Client: The target is a poxvirus Bcl-2 homolog: MDTKLFRETKDVLLSYIKYKHCSLIDCNKVTELNISNNLLNDQIINKINECKYSKNIYNSIIEIINNFSEWNVCIIILHITDILSLYYLHTKNNINDLITLISAALMEKNYNWMINNNGWDGFINFLK

The starting binder is a nanobody, numbered sequentially along its chain: EVQLVESGGGLVQAGGSLRLSCVASGITISSSPMAWYRQPPGNERDWVATIARKFKFYADSVKGRFTVSRDNAKNTLYLQMNSLEPEDTATYYCWDMGSLIWGQGTLVTVSS

Here is the predicted structure of the unmutated complex.
């Protein structure tokens, strides 16, 4: 597998955290990334929040994203990042650890799709 | 209870090799991704490598010199470190992404 996509994913997730939580983290050079809330409902939001108490947070994230496909996996990953990073910032947990964990989950589910569809550049085009 | 115990650190000359081990108990290492991190003296933890069922990823600074692997029968994660440089000096930690448990670390010192 290509390490470049994994590193780019970590960069994208960090930029998204800065965009969403600017008041809690340095946000000097933030790229806006406007994603739809259409995939979120109370049940999904509750499942994401329950990840905080899971005995295996990685598998809990995988269970959520397995219900989605293609670019919708990336949208859900960004919502997971938003919700869980807010918790990590308020509890002073390490954001970079969270980014690595979420990035690994995205690669497990979506690596082949993303590689074949221009990676994060393809996602940006999808959002247009 | 989940425990991760690193070993294999020590003093080595630049250009040398070491193999680090991380023995896991309370989890099966093949069921979730694991990572190696390192903390240089006086600095923050840096990501080194990630291994999962289908992928291995490396930081640019170690790509081509380090290899992450695991032995499922021994429930052990490895980091083979070749062509070591003084900037590789750090305490090395293994991390289980499922349980969020860290090992206690093993010190690697690379002398010039």
């Amino acid at each position: 597998m290509d390490t470049k996509l994994f590193r780019e994913t970590k960069d994208v997730l960090l930029s998204y955290i800065k965009y969403k939580h600017c008041s809690l983290i340095d946000c000097n050079k933030v790229t806006e990334l406007n994603i739809s809330n259409n995939l979120l409902n109370d049940q999904i939001i509750n499942k994401i929040n329950e990840c905080k108490y899971s005995k295996n947070i990685y598998n809990s994230i995988i269970e959520i994203i397995n219900n989605f496909s293609e670019w919708n996996v990336c949208i859900i990953i960004l919502h997971i990042t938003d919700i869980l990073s807010l918790y990590y910032l308020h509890t002073k947990n390490n954001i970079n650890d969270l980014i690595t964990l979420i990035s690994a989950a995205l690669m497990e589910k979506n690596y082949n799709w993303m590689i074949n569809n221009n990676g994060w550049d393809g996602f940006i085009n999808f959002l247009k | 209870e989940v425990q991760l115990v690193e070993s294999g650190g020590g003093l080595v000359q630049a250009g040398g090799s070491l193999r680090l081990s991380c023995v896991a108990s309370g989890i099966t290492i093949s069921s979730s991704p694991m990572a190696w991190y390192r903390q240089p003296p006086g600095n923050e933890r840096d990501w080194v490598a990630t291994i999962a069922r289908k992928f291995k990823f490396y930081a640019d600074s170690v790509k081509g010199r380090f290899t992450v692997s695991r032995d499922n029968a021994k429930n052990t994660l490895y980091l083979q470190m070749n062509s070591l440089e003084p900037e590789d000096t750090a305490t090395y930690y293994c991390w289980d992404m499922g349980s969020l448990i860290w090992g206690q670390g093993t010190l690697v010192t690379v002398s010039s």

Where do they meet?

Consultant: On a mostly helical surface. The nanobody's CDR1 touches target Tyr58, CDR2 covers a patch including target Met1, Phe6, Met107 and Glu108, and CDR3 lies against target Ile57, Thr100 and Leu101. Framework residues add polar links. All structures and outcomes here are computed, not measured in a laboratory.

Client: Suppose we change the binder's methionine 97 to glutamate. What happens to binding?

Consultant: It is predicted to weaken sharply. Met97, in CDR3, rests against target Leu101, while the mutant has no reliable placement. A charge probably suits that greasy surface poorly.

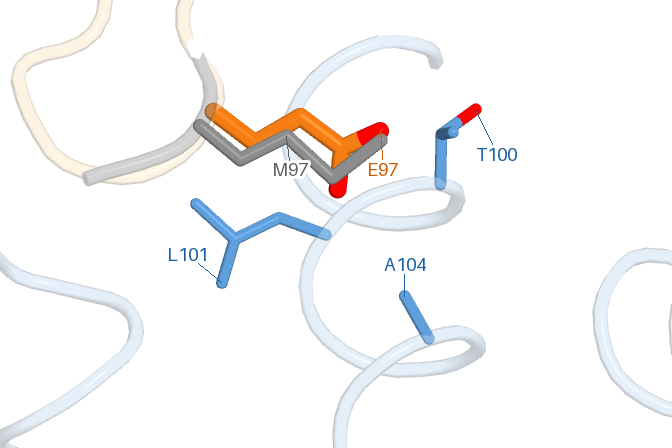
Methionine 97 to glutamate near target Thr100, Leu101 and Ala104, with the old side chain gray, the new one orange and target residues blue. Here and below, any dashes link polar atoms that lie close in one sampled model; the description keeps to bonds found in a majority of the models.

Client: What is the impact of proline 33 to tyrosine?

Consultant: Predicted binding strength falls steeply. Pro33, in CDR1, sits against target Tyr58, and with tyrosine the docking becomes uncertain. The larger ring may not fit, or the loop may need proline's rigidity.

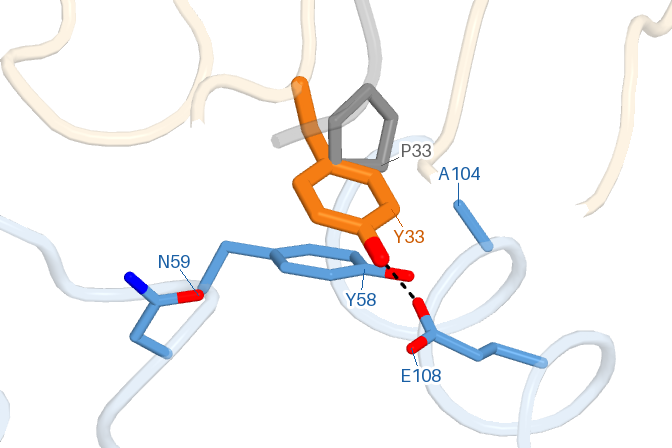
Proline 33 to tyrosine, with target Tyr58, Asn59, Ala104 and Glu108.

Client: Should leucine 100 to isoleucine go into affinity maturation?

Consultant: No, it is expected to undermine binding. Either side chain at this CDR3 position touches target Ile57, so the contacts don't explain the loss.

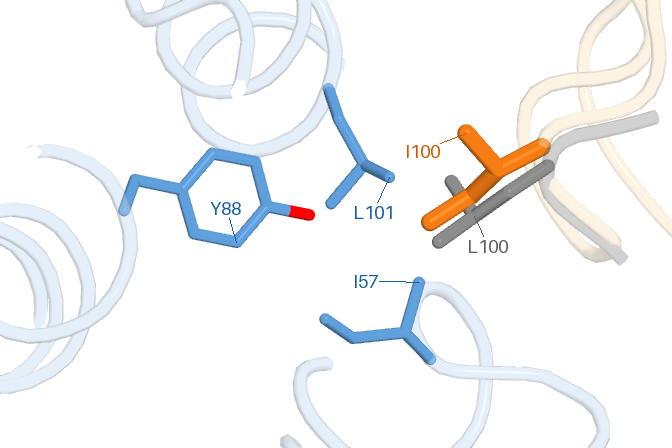
Leucine 100 to isoleucine, with target Ile57, Tyr88 and Leu101.

Client: Does phenylalanine 55 to isoleucine hurt binding?

Consultant: Yes, the prediction is weaker binding. Phe55, in CDR2, spans target Met1, Ala104, Met107 and Glu108, whereas the mutant finds no dependable position. Being hydrophobic is apparently not enough here.

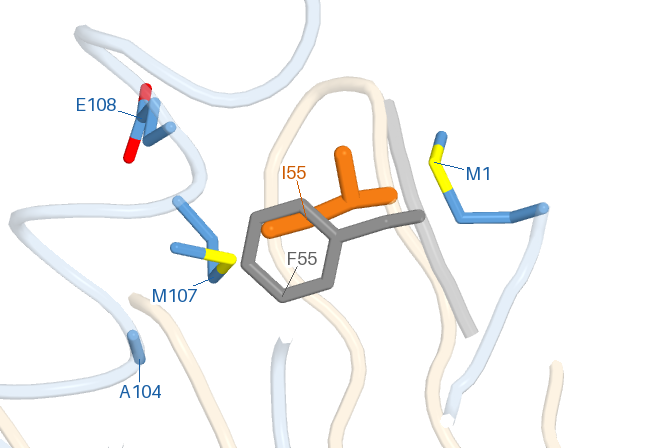
Phenylalanine 55 to isoleucine, with target Met1, Ala104, Met107 and Glu108.

Client: Is the serine 32 to alanine mutant a stronger binder?

Consultant: Yes, it is predicted to be stronger. Ser32, in CDR1, only grazes target Asn56, but Ala32 settles against target Tyr58, plausibly because a methyl group suits that ring. Binder Ser31 gains a backbone hydrogen bond to target Asn56, while binder Asp60 loses some contact with target Arg7. This becomes the best design so far.

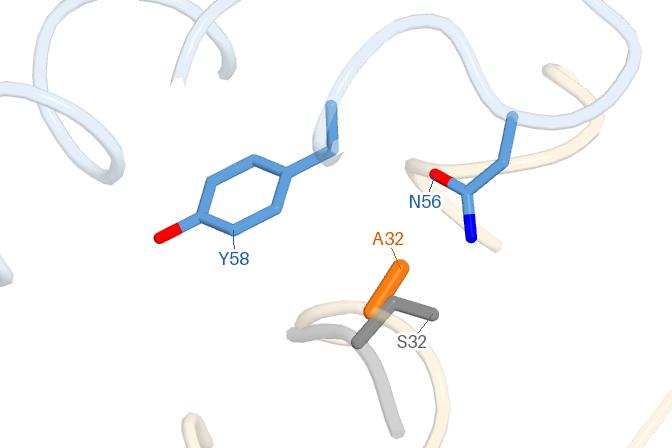
Serine 32 to alanine, with target Asn56 and Tyr58.

Client: With Ala32 in place, would phenylalanine 55 to tyrosine strengthen the grip?

Consultant: No, the modelled grip weakens. Tyrosine keeps the ring's contacts with target Met1, Met107 and Glu108 and adds Tyr111, and other binder residues gain contacts too. That doesn't explain a loss, though the hydroxyl may be awkward to accommodate.

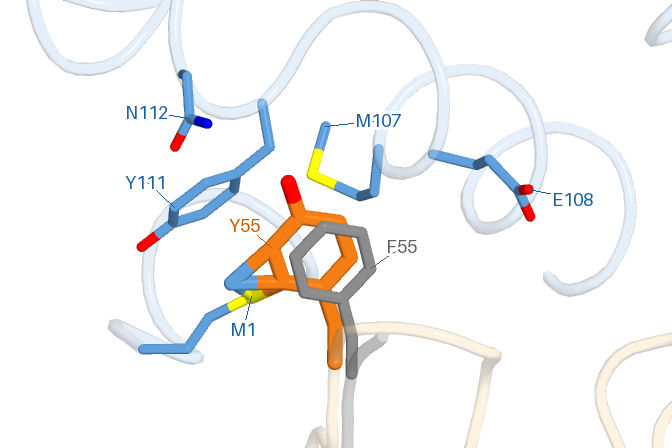
Phenylalanine 55 to tyrosine, with target Met1, Met107, Glu108 and Tyr111.

Client: Suppose we make it phenylalanine 55 to aspartate. What then?

Consultant: Binding would probably weaken. Aspartate still reaches target Met1 but lets go of Met107 and Glu108, and binder Ser31 loses a backbone hydrogen bond to target Asn59. A short acid likely covers the patch poorly and may repel Glu108.

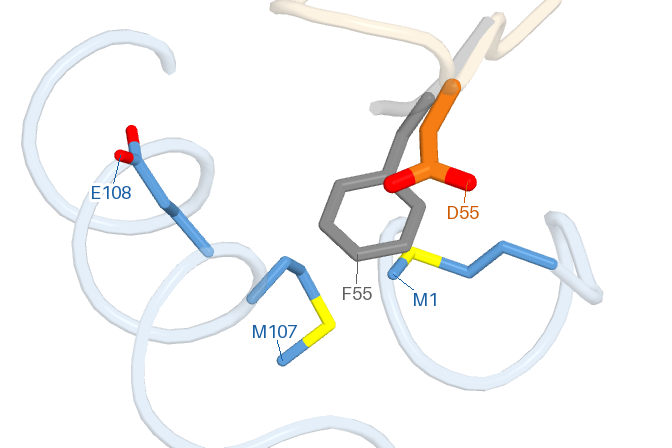
Phenylalanine 55 to aspartate, with target Met1, Met107 and Glu108.

Client: How does serine 99 to threonine affect binding strength?

Consultant: Predicted strength increases. Both residues at this CDR3 position merely brush target Lys55, so the contacts offer no reason, though threonine's branching might steady the loop. The best design so far now carries Ala32 and Thr99.

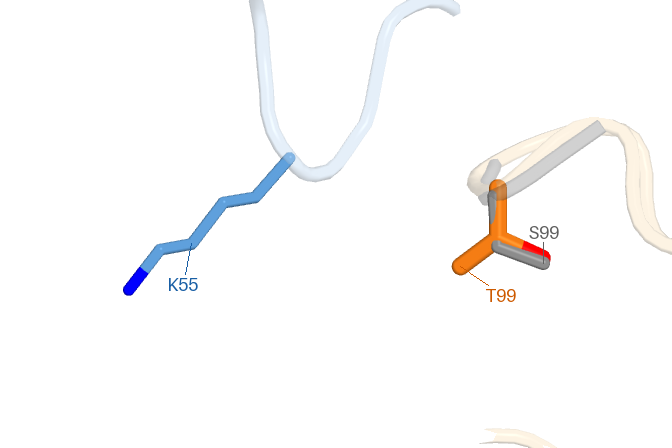
Serine 99 to threonine, with target Lys55.

Client: Should phenylalanine 55 to valine join them?

Consultant: No, it is predicted to undermine binding badly. Valine holds on to target Met1 but gives up Ala104, Met107 and Glu108, presumably for lack of reach. Nearby, binder Arg53 loses its salt bridge to target Glu108, and binder Phe57 leaves target Asp2.

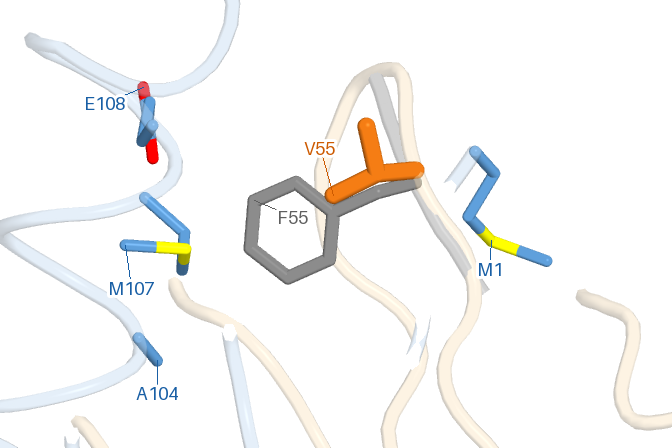
Phenylalanine 55 to valine, with target Met1, Ala104, Met107 and Glu108.

Client: Does phenylalanine 55 to tyrosine hurt now that Thr99 is present?

Consultant: Yes, predicted binding again suffers. Where phenylalanine sits snugly, tyrosine now only skims target Met1, Met107 and Asn112. Binder Phe57 loses target Asp2, and a new contact between binder Trp102 and target Asp97 apparently doesn't compensate.

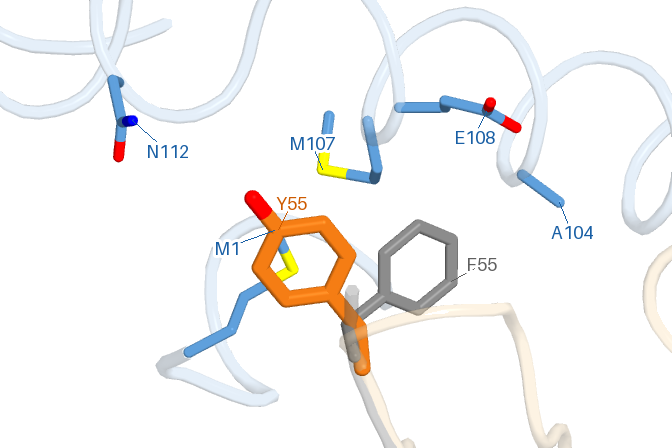
Phenylalanine 55 to tyrosine, with target Met1, Met107, Glu108 and Asn112.

Client: Is phenylalanine 55 to isoleucine a stronger binder on this background?

Consultant: No, it is predicted to be far weaker. The ring's hold on target Met1, Ala104, Met107 and Glu108 again gives way to an uncertain placement. Together, these substitutions suggest the spot prefers a flat ring without a polar tip.

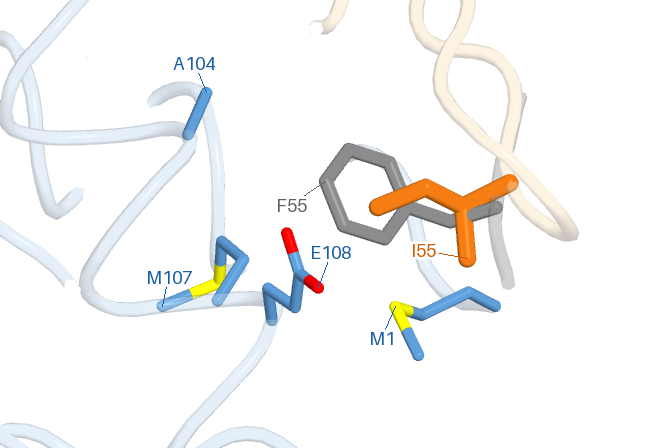
Phenylalanine 55 to isoleucine, with target Met1, Ala104, Met107 and Glu108.

Client: Would proline 33 to tyrosine strengthen the grip alongside Ala32 and Thr99?

Consultant: No, the computed grip is much weaker. Proline's contact with target Tyr58 is replaced by no trustworthy arrangement, so those edits don't seem to make tyrosine any more welcome.

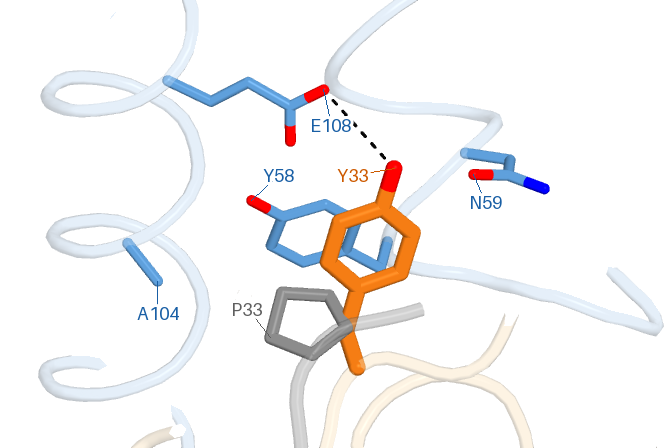
Proline 33 to tyrosine, with target Tyr58, Asn59, Ala104 and Glu108.

Client: Suppose glycine 98 to serine is introduced. What happens?

Consultant: Binding would probably weaken greatly. The backbone hydrogen bond from this CDR3 position to target Ile57 survives, but binder Ser31 and Ala32 lose their links to target Asn56 and Tyr58. Binder Thr50 and Trp102 gain contacts elsewhere, so the added side chain may be shifting how the nanobody sits.

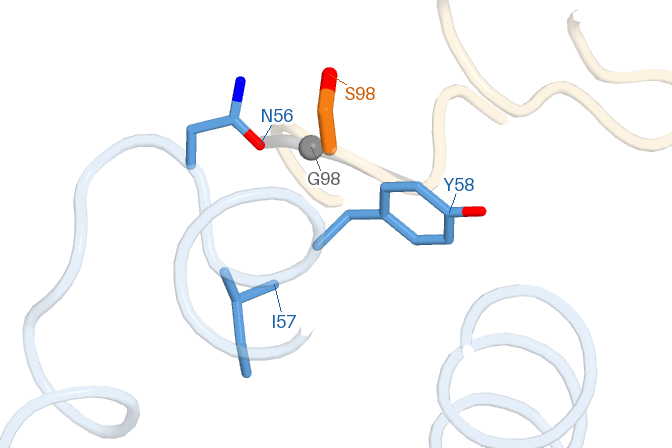
Glycine 98 to serine, with target Asn56, Ile57 and Tyr58.

Client: What impact does alanine 52 to valine have?

Consultant: Predicted binding strength rises substantially. Ala52, in CDR2, has no consistent contact, while valine reaches target Glu108, probably filling a gap beside it. Binder Arg53 also closes on Glu108, binder Thr50 meets target Phe6, and binder Phe55 trades target Ala104 for Tyr111. The Ser31 and Ala32 links vanish here too, so their loss alone cannot explain the Ser98 result. Val52 joins the best design so far.

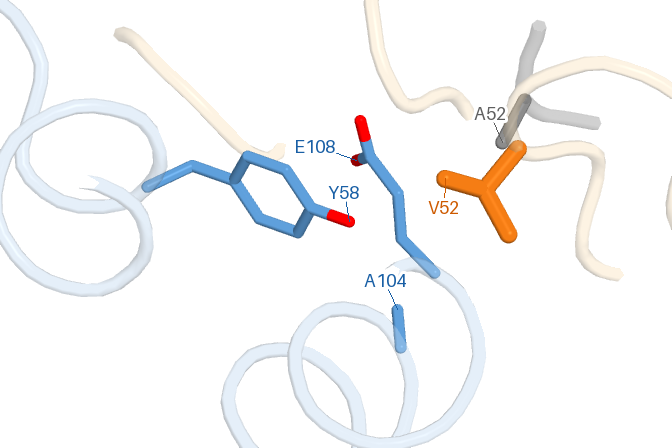
Alanine 52 to valine, with target Tyr58, Ala104 and Glu108.

Client: Should the binder's tyrosine 58 to phenylalanine be included?

Consultant: It is optional, since predicted binding is about the same. This CDR2 residue's backbone hydrogen bond moves from target Arg7 to Thr3, and the hydroxyl seems dispensable. The best design so far keeps tyrosine.

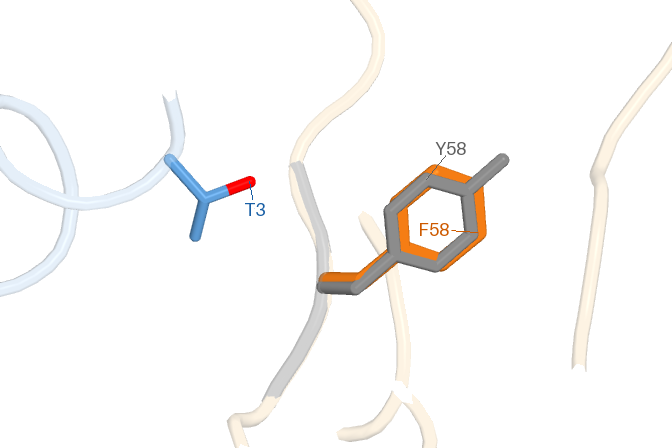
Binder tyrosine 58 to phenylalanine, with target Thr3.

Client: Does valine 52 to isoleucine hurt?

Consultant: Yes, it is expected to hurt binding. Isoleucine keeps target Glu108 and adds Ala104, and binder Phe57 regains target Asp2. The extra contacts don't account for a decline, but the space may fit valine and nothing larger.

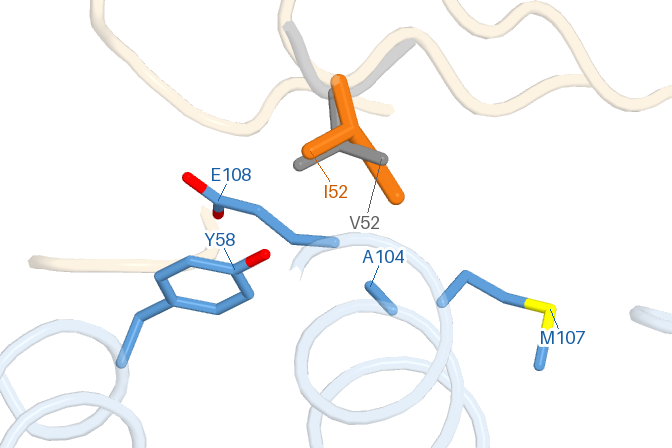
Valine 52 to isoleucine, with target Ala104, Met107 and Glu108.

Client: Is the threonine 99 to asparagine mutant stronger?

Consultant: No, it is modelled as a weaker binder. Threonine grazes target Lys55, and asparagine adds only a faint touch on Asn56. Farther away, binder Phe57 loses target Thr3 and binder Tyr58 loses its backbone bond to target Arg7. That fits an indirect role for position 99, perhaps through loop shape.

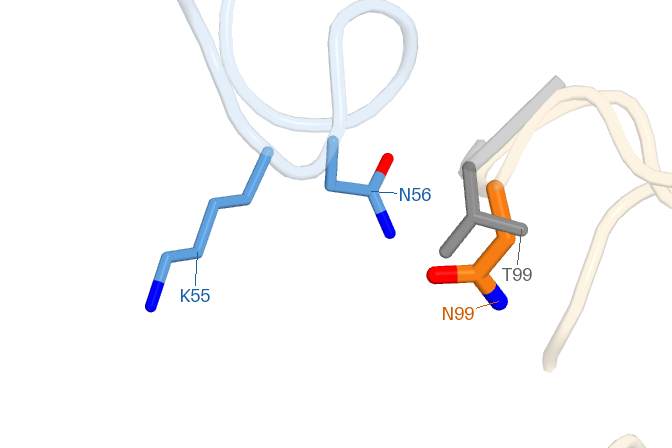
Threonine 99 to asparagine, with target Lys55 and Asn56.

Client: Would phenylalanine 57 to methionine strengthen the grip?

Consultant: No, the predicted grip loosens. Phe57, in CDR2, bridges target Thr3 and Phe6 on one side and Met107 and Tyr111 on the other. Methionine keeps the former and adds Met1 but abandons the latter, suggesting that a broad ring spans the gap better.

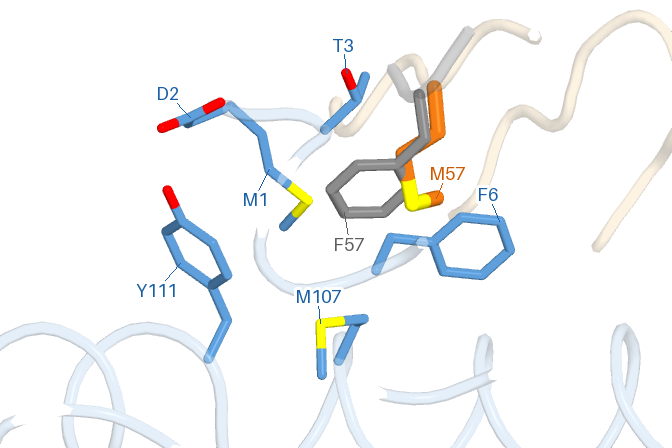
Phenylalanine 57 to methionine, with target Met1, Thr3, Phe6, Met107 and Tyr111.

Client: Which design is best overall?

Consultant: The one carrying serine 32 to alanine, alanine 52 to valine and serine 99 to threonine. It is predicted to bind far better than the start, with a confidently modelled interface.

Its sequence is: EVQLVESGGGLVQAGGSLRLSCVASGITISSAPMAWYRQPPGNERDWVATIVRKFKFYADSVKGRFTVSRDNAKNTLYLQMNSLEPEDTATYYCWDMGTLIWGQGTLVTVSS

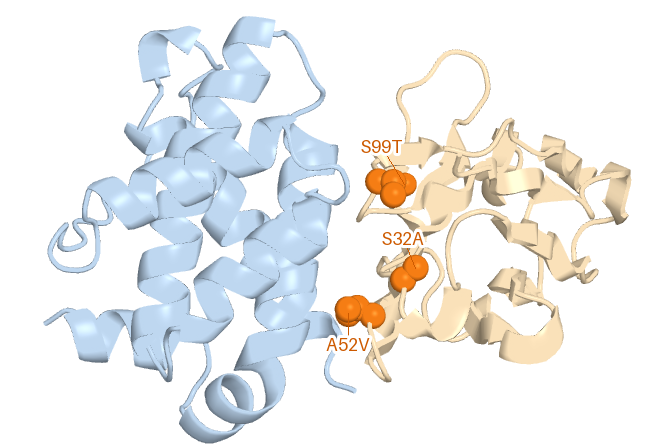
The final complex, with the target pale blue, the binder pale orange and the side chains that differ from the start as orange spheres.

Client: So what does this target want from a binder?

Consultant: The predictions favor nonpolar side chains of closely matched size. In CDR2, that means phenylalanine at 55 and 57 over target Met1, Phe6, Met107 and Tyr111, and valine at 52 beside target Glu108, which also pairs with binder Arg53. In CDR3, they favor methionine at 97 against target Leu101, glycine at 98 and leucine at 100 along target Ile57, and threonine at 99. In CDR1, they favor proline at 33 against target Tyr58, and alanine at 32, although its own contact does not persist.

Binder Arg45 and Asp60 form salt bridges with target Asp97 and Arg7, binder Tyr37 hydrogen-bonds to target Thr100, and binder Trp47, Trp95 and Trp102 add packing, but no edit tests these.

The predictions argue against acids at binder positions 55 and 97, extra bulk at 33 and 98, and giving up the ring at 55 or 57. Even close relatives, such as tyrosine at 55 or isoleucine at 52 or 100, are expected to cost binding, so fit appears to matter more than additional contacts.